Interviewer: The target is a NifU family protein from an unclassified Luteitalea: MPSRTAVEGVLTRVRPYLAADGGDIQLVELAGDEVRIRLVGACADCPTSHMTLHVGIERALRRLDPGLRLVQVA

The starting binder is this nanobody: QVQLQESGGGLVQAGGSLRLSCAASGSTSSLNEDDWDRQAPGKQRELVATIQKGGSTNYADSVKGRFTISRDNAKNTVYLQMNSLKPEDTAVYYCNASRWSRHGLYIEYWGQGTQVTVSS

The predicted pose of the binder on its target:
């Protein structure tokens, strides 16, 4: 099981690409093998970004621990 | 646009070694991470090894100590050195390169794959 700090490290690498549009990402919960996040700010309602962002973050999490799954929450 | 081409696959006896190459061409300077994945018949594609732009590496537990990922930045080529091969390593091996773009877009490139077959 990766630590919250390790998961936050993954999210921190993504944040610069969100910040340009006034967006951010919050880690809501680590629950077993699920990493629950929330998109916030100006990009929270950008459907195109949500699809590729999910794929990219989940792949980055799986590089850390192959069992992890990403869940986006409202 | 980035194109990836794998090479180095083939048939090898158990205990043997192979070195896979993934040559990248096109707009490669923006790539952040490079991976090797594999897919065995009847199984889901799995991540095998990753190398980040800064040189940090990680491996699936099943290959730790036997496989080594490396990158030659001058040639835009990523390698997978596979030693002590087992029949369980039989799969199509795919290279993947990825980057992030503004607006939170994640962009991936995949090669066509190279077959590795390990006989007992």
């Amino acid at each position: 099981m990766p630590s919250r700090t390790a998961v936050e490290g993954v999210l921190t690498r993504v944040r610069p690409y969100l910040a340009a549009d006034g967006g951010d990402i919050q880690l809501v919960e680590l629950a077993g093998d699920e990493v629950r996040i929330r998109l916030v700010g100006a990009c929270a309602d950008c459907p195109t970004s949500h699809m590729t962002l999910h794929v990219g973050i989940e792949r980055a999490l799986r590089r850390l621990d192959p069992g992890l799954r990403l869940v986006q929450v409202a | 646009q980035v194109q990836l081409q794998e090479s180095g696959g083939g048939l090898v006896q158990a205990g043997g070694s192979l070195r896979l190459s993934c040559a990248a061409s096109g707009s490669t300077s923006s790539l952040n991470e490079d991976d090797w994945d594999r897919q065995a018949p009847g199984k889901q594609r799995e991540l095998v090894a990753t190398i980040q732009k800064g040189g940090s590496t990680n491996y699936a537990d099943s290959v730790k100590g036997r496989f080594t990922i490396s990158r030659d930045n001058a040639k835009n080529t990523v390698y997978l050195q596979m030693n002590s091969l087992k029949p369980e390593d039989t799969a199509v091996y795919y290279c993947n390169a990825s980057r992030w773009s503004r607006h939170g877009l994640y962009i991936e490139y995949w090669g066509q794959g190279t077959q590795v077959t390990v006989s007992s």

Designer: None of these binders has been made or tested; structures and outcomes alike are computed.

Interviewer: The first replacement is Asp35→Glu in CDR1, numbering sequentially along each chain. The aspartate forms salt bridges with target Arg59 and Arg63. Is binding enhanced?

Designer: No, predicted binding is diminished, and the variant has no reliable placement on the target. The charge is unchanged, so the extra methylene may misposition the carboxylate. The starting design remains the current lead.

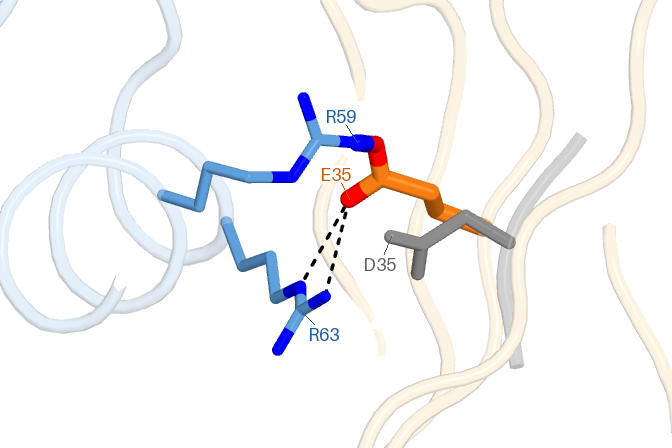
Asp35→Glu beside target Arg59 and Arg63, with the old side chain gray, the new one orange and target residues blue. Here and below, any dashes link polar atoms that lie close in one sampled model; the discussion ignores those that don't recur across predictions.

Interviewer: Next is Trp100→Phe in CDR3. The tryptophan rests against target Val14, Tyr17, Leu53, Gly56 and Ile57. Is this likely to make the binder stickier?

Designer: Yes, it is predicted to be stickier, and becomes the current lead. Phe100 gives up target Leu53, adds Arg13 and Ala60, and makes a backbone hydrogen bond to Tyr17. The binder shifts: its Asn32 and Glu33 engage target Arg13, while Glu33 leaves target Arg63 and binder Asp35 loses its bridge to target Arg59. The smaller ring probably lets it settle differently against the helices.

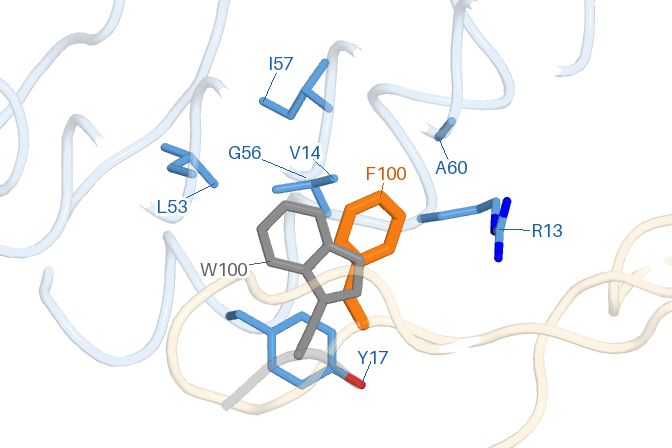
Trp100→Phe among target Arg13, Val14, Tyr17, Leu53, Gly56, Ile57 and Ala60.

Interviewer: CDR3's Arg99 only grazes target Arg13. Is complex formation favoured or disfavoured by Arg99→Ser?

Designer: Disfavoured in the prediction, so Arg99 stays. Ser99 hydrogen-bonds to target Tyr17, and binder Asn32 to the backbone of target Arg13, but binder Glu108 loses its salt bridge with target Arg63. That loss may outweigh the gains, though the contacts don't settle it.

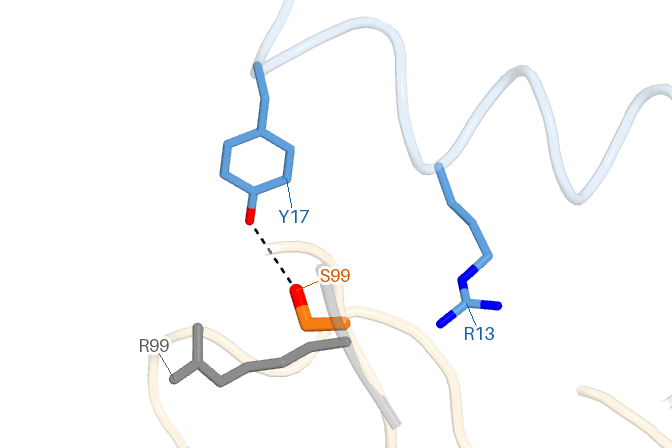
Arg99→Ser near target Arg13 and Tyr17.

Interviewer: In CDR1, Glu33 lies against target Arg13 and forms a salt bridge with it. Is binding enhanced by Glu33→Asp?

Designer: No, predicted binding is greatly diminished, and no dependable arrangement emerges. Aspartate keeps the charge but is one carbon shorter, which suggests that reach matters here.

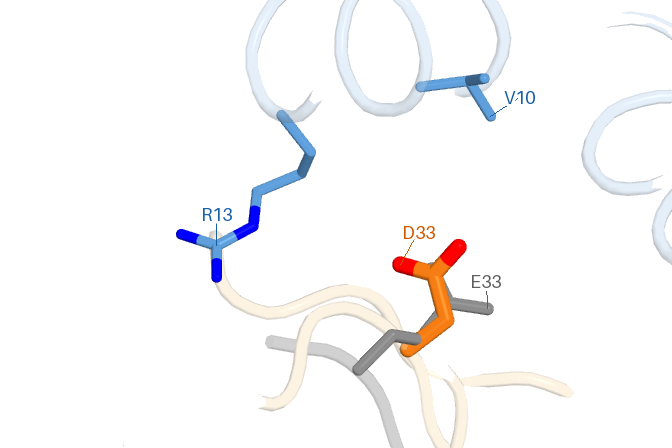
Glu33→Asp near target Val10 and Arg13.

Interviewer: This round pairs Asn32→Lys in CDR1 with Arg99→Asp in CDR3. Asn32 touches and hydrogen-bonds to target Arg13, which Arg99 merely brushes. Is the binder likely to be stickier?

Designer: No, it is expected to be far less sticky, and its position becomes uncertain. Lysine could repel target Arg13 and cannot accept its hydrogen bond, but either replacement might be responsible. Neither is kept.

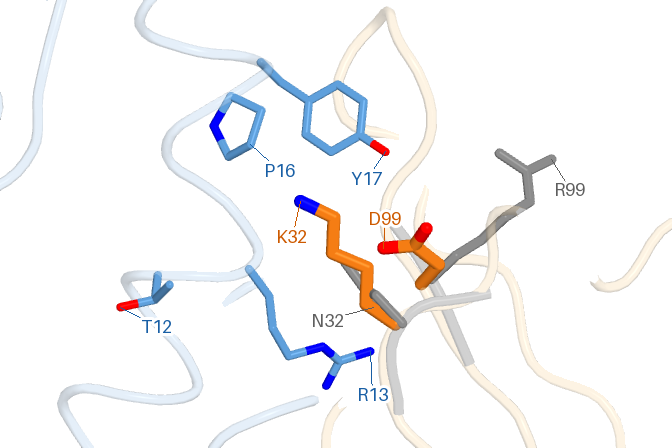
Asn32→Lys and Arg99→Asp, laid onto the current lead's pose, with target Thr12, Arg13, Pro16 and Tyr17.

Interviewer: CDR3's Tyr106 lies over target Gly56, Arg59 and Ala60. Does Tyr106→Phe favour or disfavour the complex?

Designer: The modelled complex is disfavoured, so tyrosine stays. Phe106 keeps those neighbours, adds target Arg63 and makes a backbone hydrogen bond to Arg59. These contacts don't explain why removing the hydroxyl hurts.

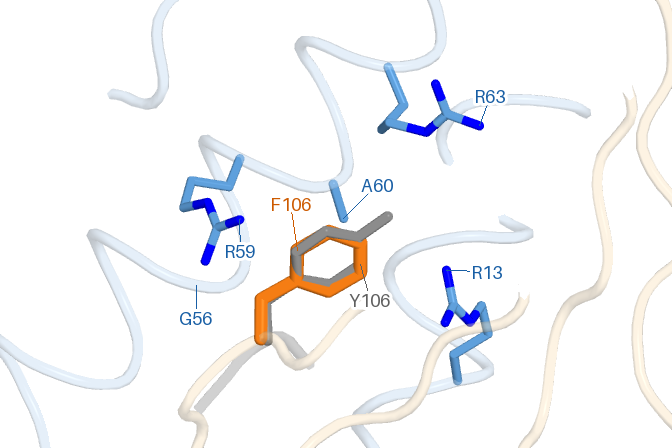
Tyr106→Phe with target Arg13, Gly56, Arg59, Ala60 and Arg63.

Interviewer: Now Ser101→Thr and Arg102→Lys, both in CDR3. The serine scarcely reaches target Tyr17, while the arginine leans on it. Is binding enhanced?

Designer: Yes, predicted binding is enhanced, and both enter the current lead. Thr101 still just brushes target Tyr17 and Lys102 rests on it, while binder Phe100 stops packing against it. The contacts offer no clear explanation. Branched threonine might steady the loop, but neither replacement can be credited alone.

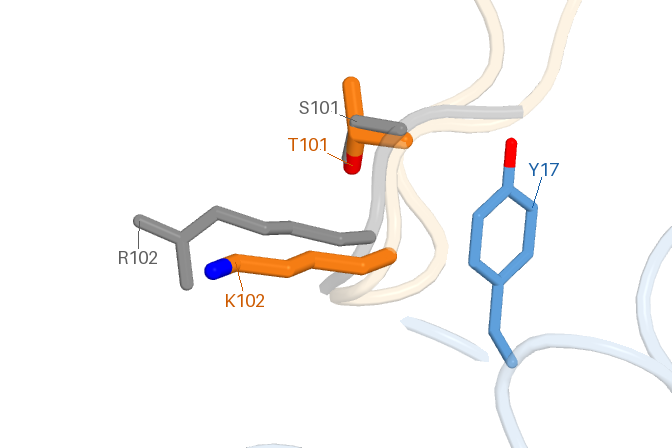
Ser101→Thr and Arg102→Lys beside target Tyr17.

Interviewer: On this new background comes Glu33→Asp again. The binder's glutamate still has its packing and salt bridge with target Arg13. Is aspartate likely to be stickier here?

Designer: No, it is predicted to be much less sticky, again without a trustworthy placement. The repeat strengthens the inference that the acid needs glutamate's length to pair with target Arg13.

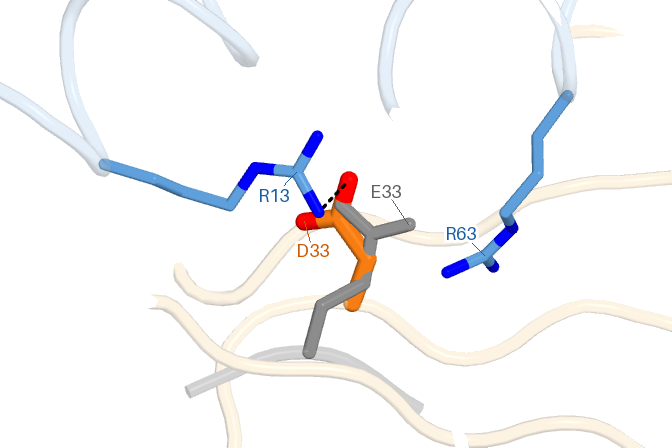
Glu33→Asp with target Arg13 and Arg63.

Interviewer: Binder Phe100 nestles among target Arg13, Val14, Gly56, Ile57 and Ala60, with a backbone hydrogen bond to Tyr17. Is complex formation favoured or disfavoured by Phe100→Leu?

Designer: Strongly disfavoured in the prediction, which finds no convincing way to seat the binder. Leucine is hydrophobic too, but probably lacks the broad, flat surface needed to span these two helices.

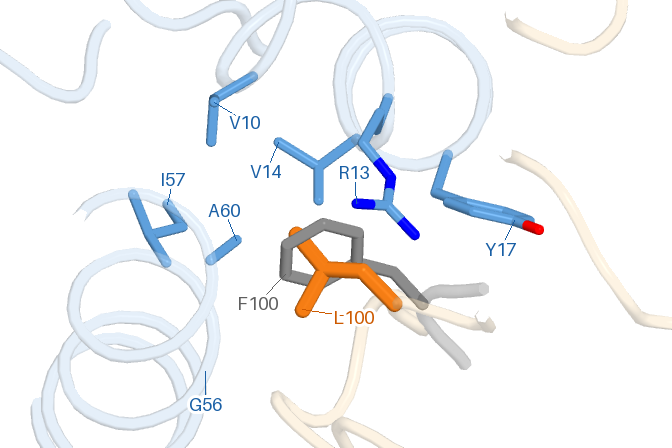
Phe100→Leu among target Val10, Arg13, Val14, Tyr17, Gly56, Ile57 and Ala60.

Interviewer: Binder Tyr106 covers target Gly56, Arg59 and Ala60, with a backbone hydrogen bond to Arg59. Does Tyr106→Leu enhance binding?

Designer: No, computed binding falls sharply. Leu106 still touches target Arg59 and Ala60, but loses Gly56 and the hydrogen bond. Glycine leaves a flat patch on a helix, which a ring probably covers better than a forked side chain.

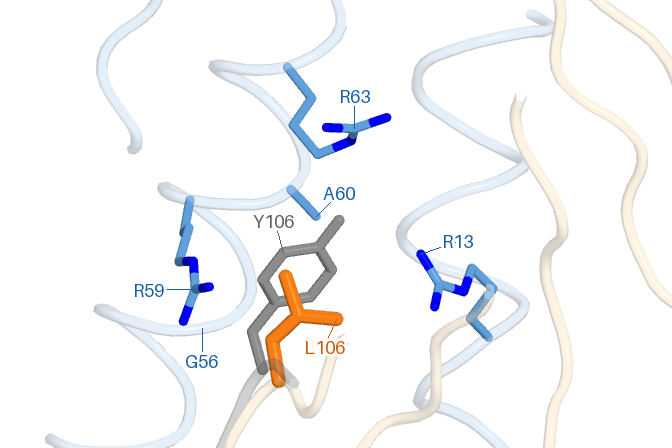
Tyr106→Leu with target Arg13, Gly56, Arg59, Ala60 and Arg63.

Interviewer: Gly104 in CDR3 makes only glancing contact with target Thr52, Leu53 and Gly56. Is Gly104→Tyr likely to make the binder stickier?

Designer: Yes, it is expected to be stickier, and joins the current lead. Tyr104 presses against target Tyr17, Leu18, Ser49 and Leu53 and hydrogen-bonds to Asp21. Binder Phe100 regains its packing with target Tyr17, and binder Leu105 meets target Thr52, although binder Glu108 loses its bridge to target Arg63. The ring seems to fill space that glycine left empty, with a polar partner for its hydroxyl.

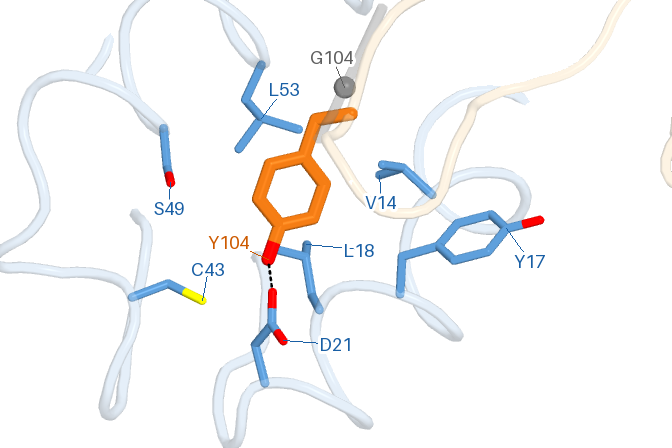
Gly104→Tyr among target Val14, Tyr17, Leu18, Asp21, Cys43, Ser49 and Leu53.

Interviewer: Next are Phe100→Arg and Lys102→Asn. The phenylalanine contacts target Arg13, Val14, Tyr17, Gly56, Ile57 and Ala60, and the lysine lies on Tyr17. Is the complex favoured or disfavoured?

Designer: Heavily disfavoured as modelled, with no well-defined binding position. A positive charge in a largely hydrophobic site beside target Arg13 is a plausible cause, though the shorter Asn102 may contribute. Both are dropped.

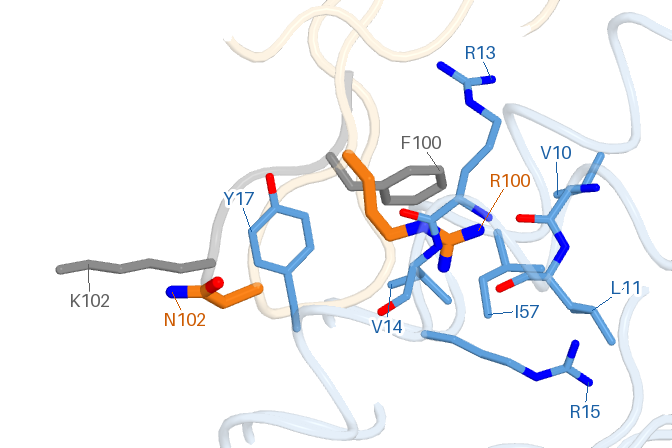
Phe100→Arg and Lys102→Asn, laid onto the current lead's pose, with target residues including Arg13, Val14, Tyr17 and Ile57.

Interviewer: What about Glu33→Gln with Tyr104→Leu? The glutamate pairs with target Arg13, and the tyrosine touches target Tyr17, Leu18, Ser49 and Leu53 while bonding to Asp21. Is binding enhanced?

Designer: No, predicted binding is diminished. Gln33 still lies on target Arg13, with a hydrogen bond in place of the salt bridge, and binder Asn32 stops packing there. Leu104 retains only target Tyr17 and Leu53. The lost charge, the lost ring and hydroxyl, or both could be to blame.

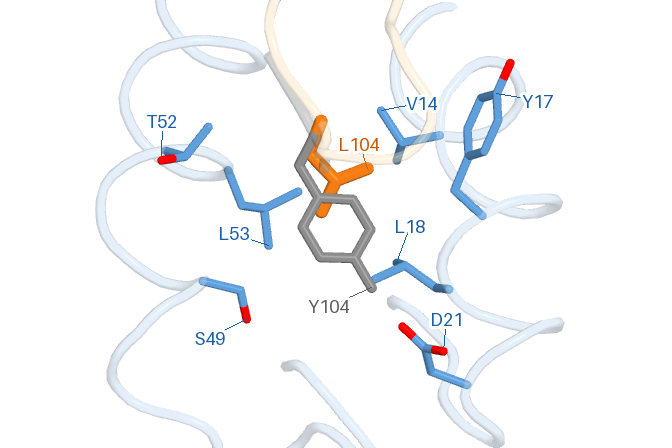
Tyr104→Leu among target Val14, Tyr17, Leu18, Asp21, Ser49, Thr52 and Leu53.

Interviewer: Binder Phe100 spans target Arg13, Val14 and Tyr17 on one helix and Gly56, Ile57 and Ala60 on the other. Is Phe100→Ile likely to be stickier?

Designer: No, far less sticky by prediction. Ile100 keeps the backbone hydrogen bond to target Tyr17 but packs only against Arg13 and Val14. Binder Glu33 and Ser98 each lose a contact with target Arg13, and binder Tyr104 trades target Leu18 for Val14. Isoleucine apparently cannot bridge the helices as the ring does.

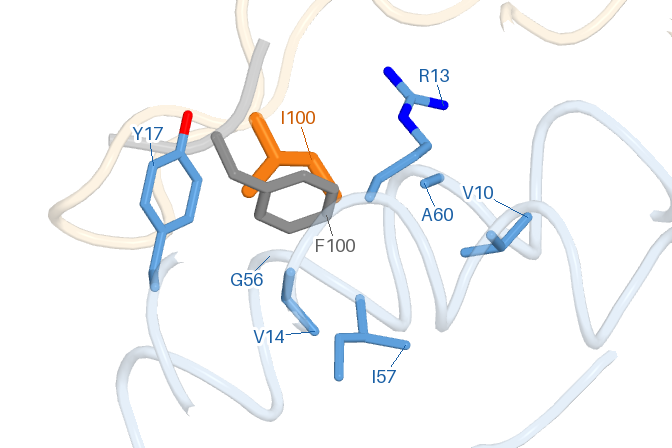
Phe100→Ile among target Val10, Arg13, Val14, Tyr17, Gly56, Ile57 and Ala60.

Interviewer: Back in CDR1, Asn32 sits against target Arg13 and hydrogen-bonds to it. Is complex formation favoured or disfavoured by Asn32→Gln?

Designer: Favoured in the prediction, and this becomes the current lead. Gln32 keeps those interactions and adds a hydrogen bond to the same arginine's backbone, while binder Glu108 recovers its salt bridge with target Arg63. The extra methylene probably helps the amide reach side chain and backbone together.

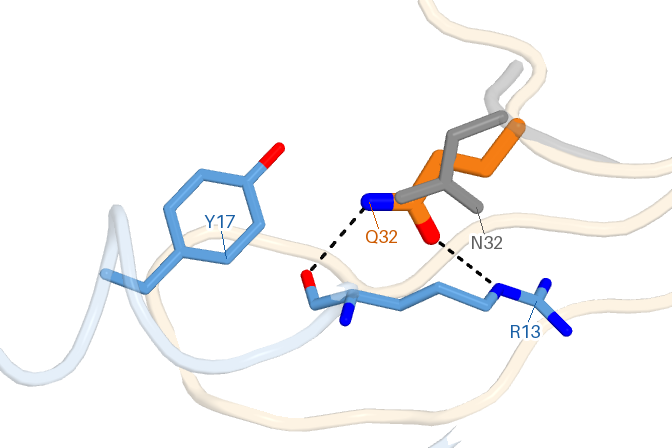
Asn32→Gln beside target Arg13 and Tyr17.

Interviewer: This round combines Lys102→Arg and Tyr106→Phe. The lysine rests on target Tyr17, and the tyrosine on target Gly56, Arg59 and Ala60. Is binding enhanced?

Designer: No, predicted binding is essentially unaltered, so the current lead stands. Both residues preserve the old contacts, and Phe106 adds target Arg63. These conservative changes may each matter little here, or their effects may cancel.

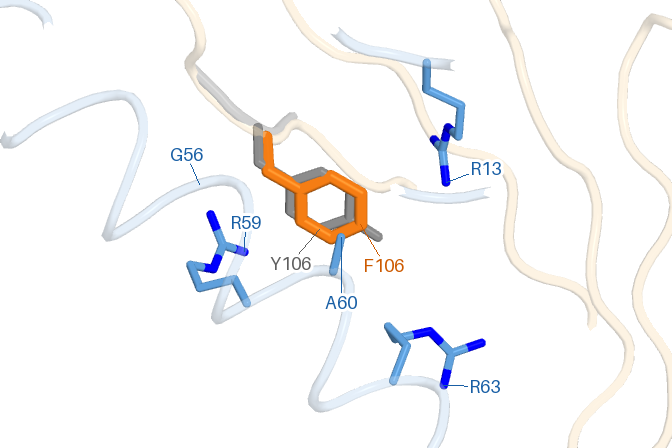
Tyr106→Phe near target Arg13, Gly56, Arg59, Ala60 and Arg63.

Interviewer: And Leu31→Ile with Tyr106→Phe? Leu31 in CDR1 has no consistent target contact, while Tyr106 still covers target Gly56, Arg59 and Ala60. Is the binder likely to be stickier?

Designer: No, it is expected to be unchanged, and neither is kept. Ile31 finds no lasting contact either, and Phe106 again keeps the tyrosine's partners and adds target Arg63. Since Tyr106→Phe alone hurt earlier, its effect may depend on the surrounding sequence.

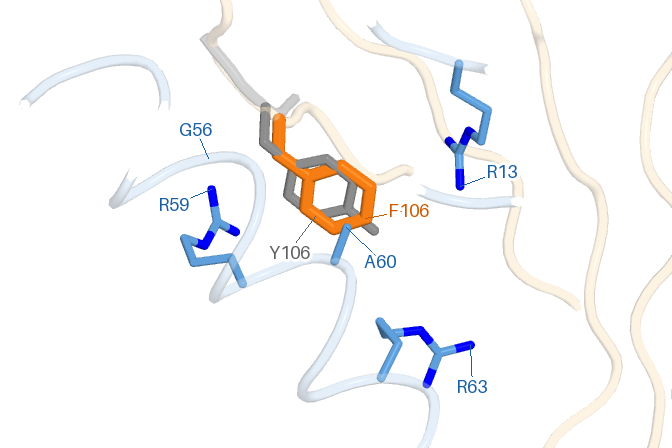
Tyr106→Phe beside target Arg13, Gly56, Arg59, Ala60 and Arg63.

Interviewer: Which design comes out best overall?

Designer: The one carrying Asn32→Gln, Trp100→Phe, Ser101→Thr, Arg102→Lys and Gly104→Tyr. It is predicted to bind far better than the start, with a confidently modelled interface.

Its sequence is: QVQLQESGGGLVQAGGSLRLSCAASGSTSSLQEDDWDRQAPGKQRELVATIQKGGSTNYADSVKGRFTISRDNAKNTVYLQMNSLKPEDTAVYYCNASRFTKHYLYIEYWGQGTQVTVSS

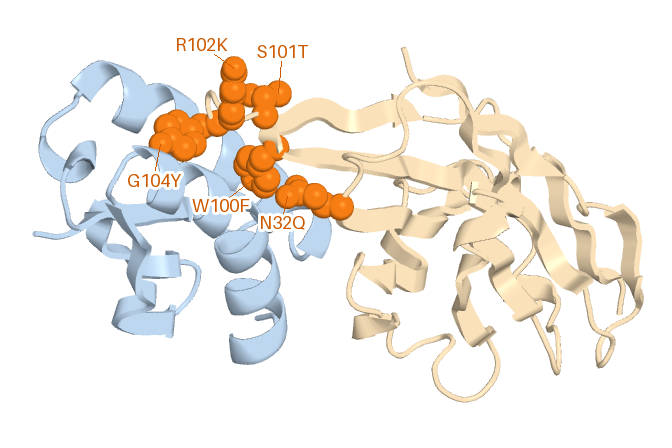
The whole final complex, with the target pale blue, the binder pale orange and side chains that differ from the start as orange spheres.

Interviewer: What does this target want from a binder?

Designer: The predictions favour CDR3 aromatics laid across its helices. At binder position 100, phenylalanine does better than tryptophan and far better than leucine or isoleucine. At 104, tyrosine fills the space by target Tyr17, Leu18 and Leu53 and reaches Asp21. At 106, a ring over target Gly56 is preferred, with tyrosine the safer choice.

Around that core, they favour polar partners of suitable length for the target's arginines. Binder Gln32 and Glu33 engage target Arg13, while binder Asp35, Asp37 and Glu108 pair with target Arg63, and Glu108 also with target Arg59. Binder Thr101 and Lys102 are supported only as a pair.

They argue against branched aliphatic residues at 100 or 106, shortening Glu33, and serine at 99, as well as lengthening Asp35, at least in the starting pose. Positive charge at 32 or 100 also looks risky, though each appears only alongside another replacement.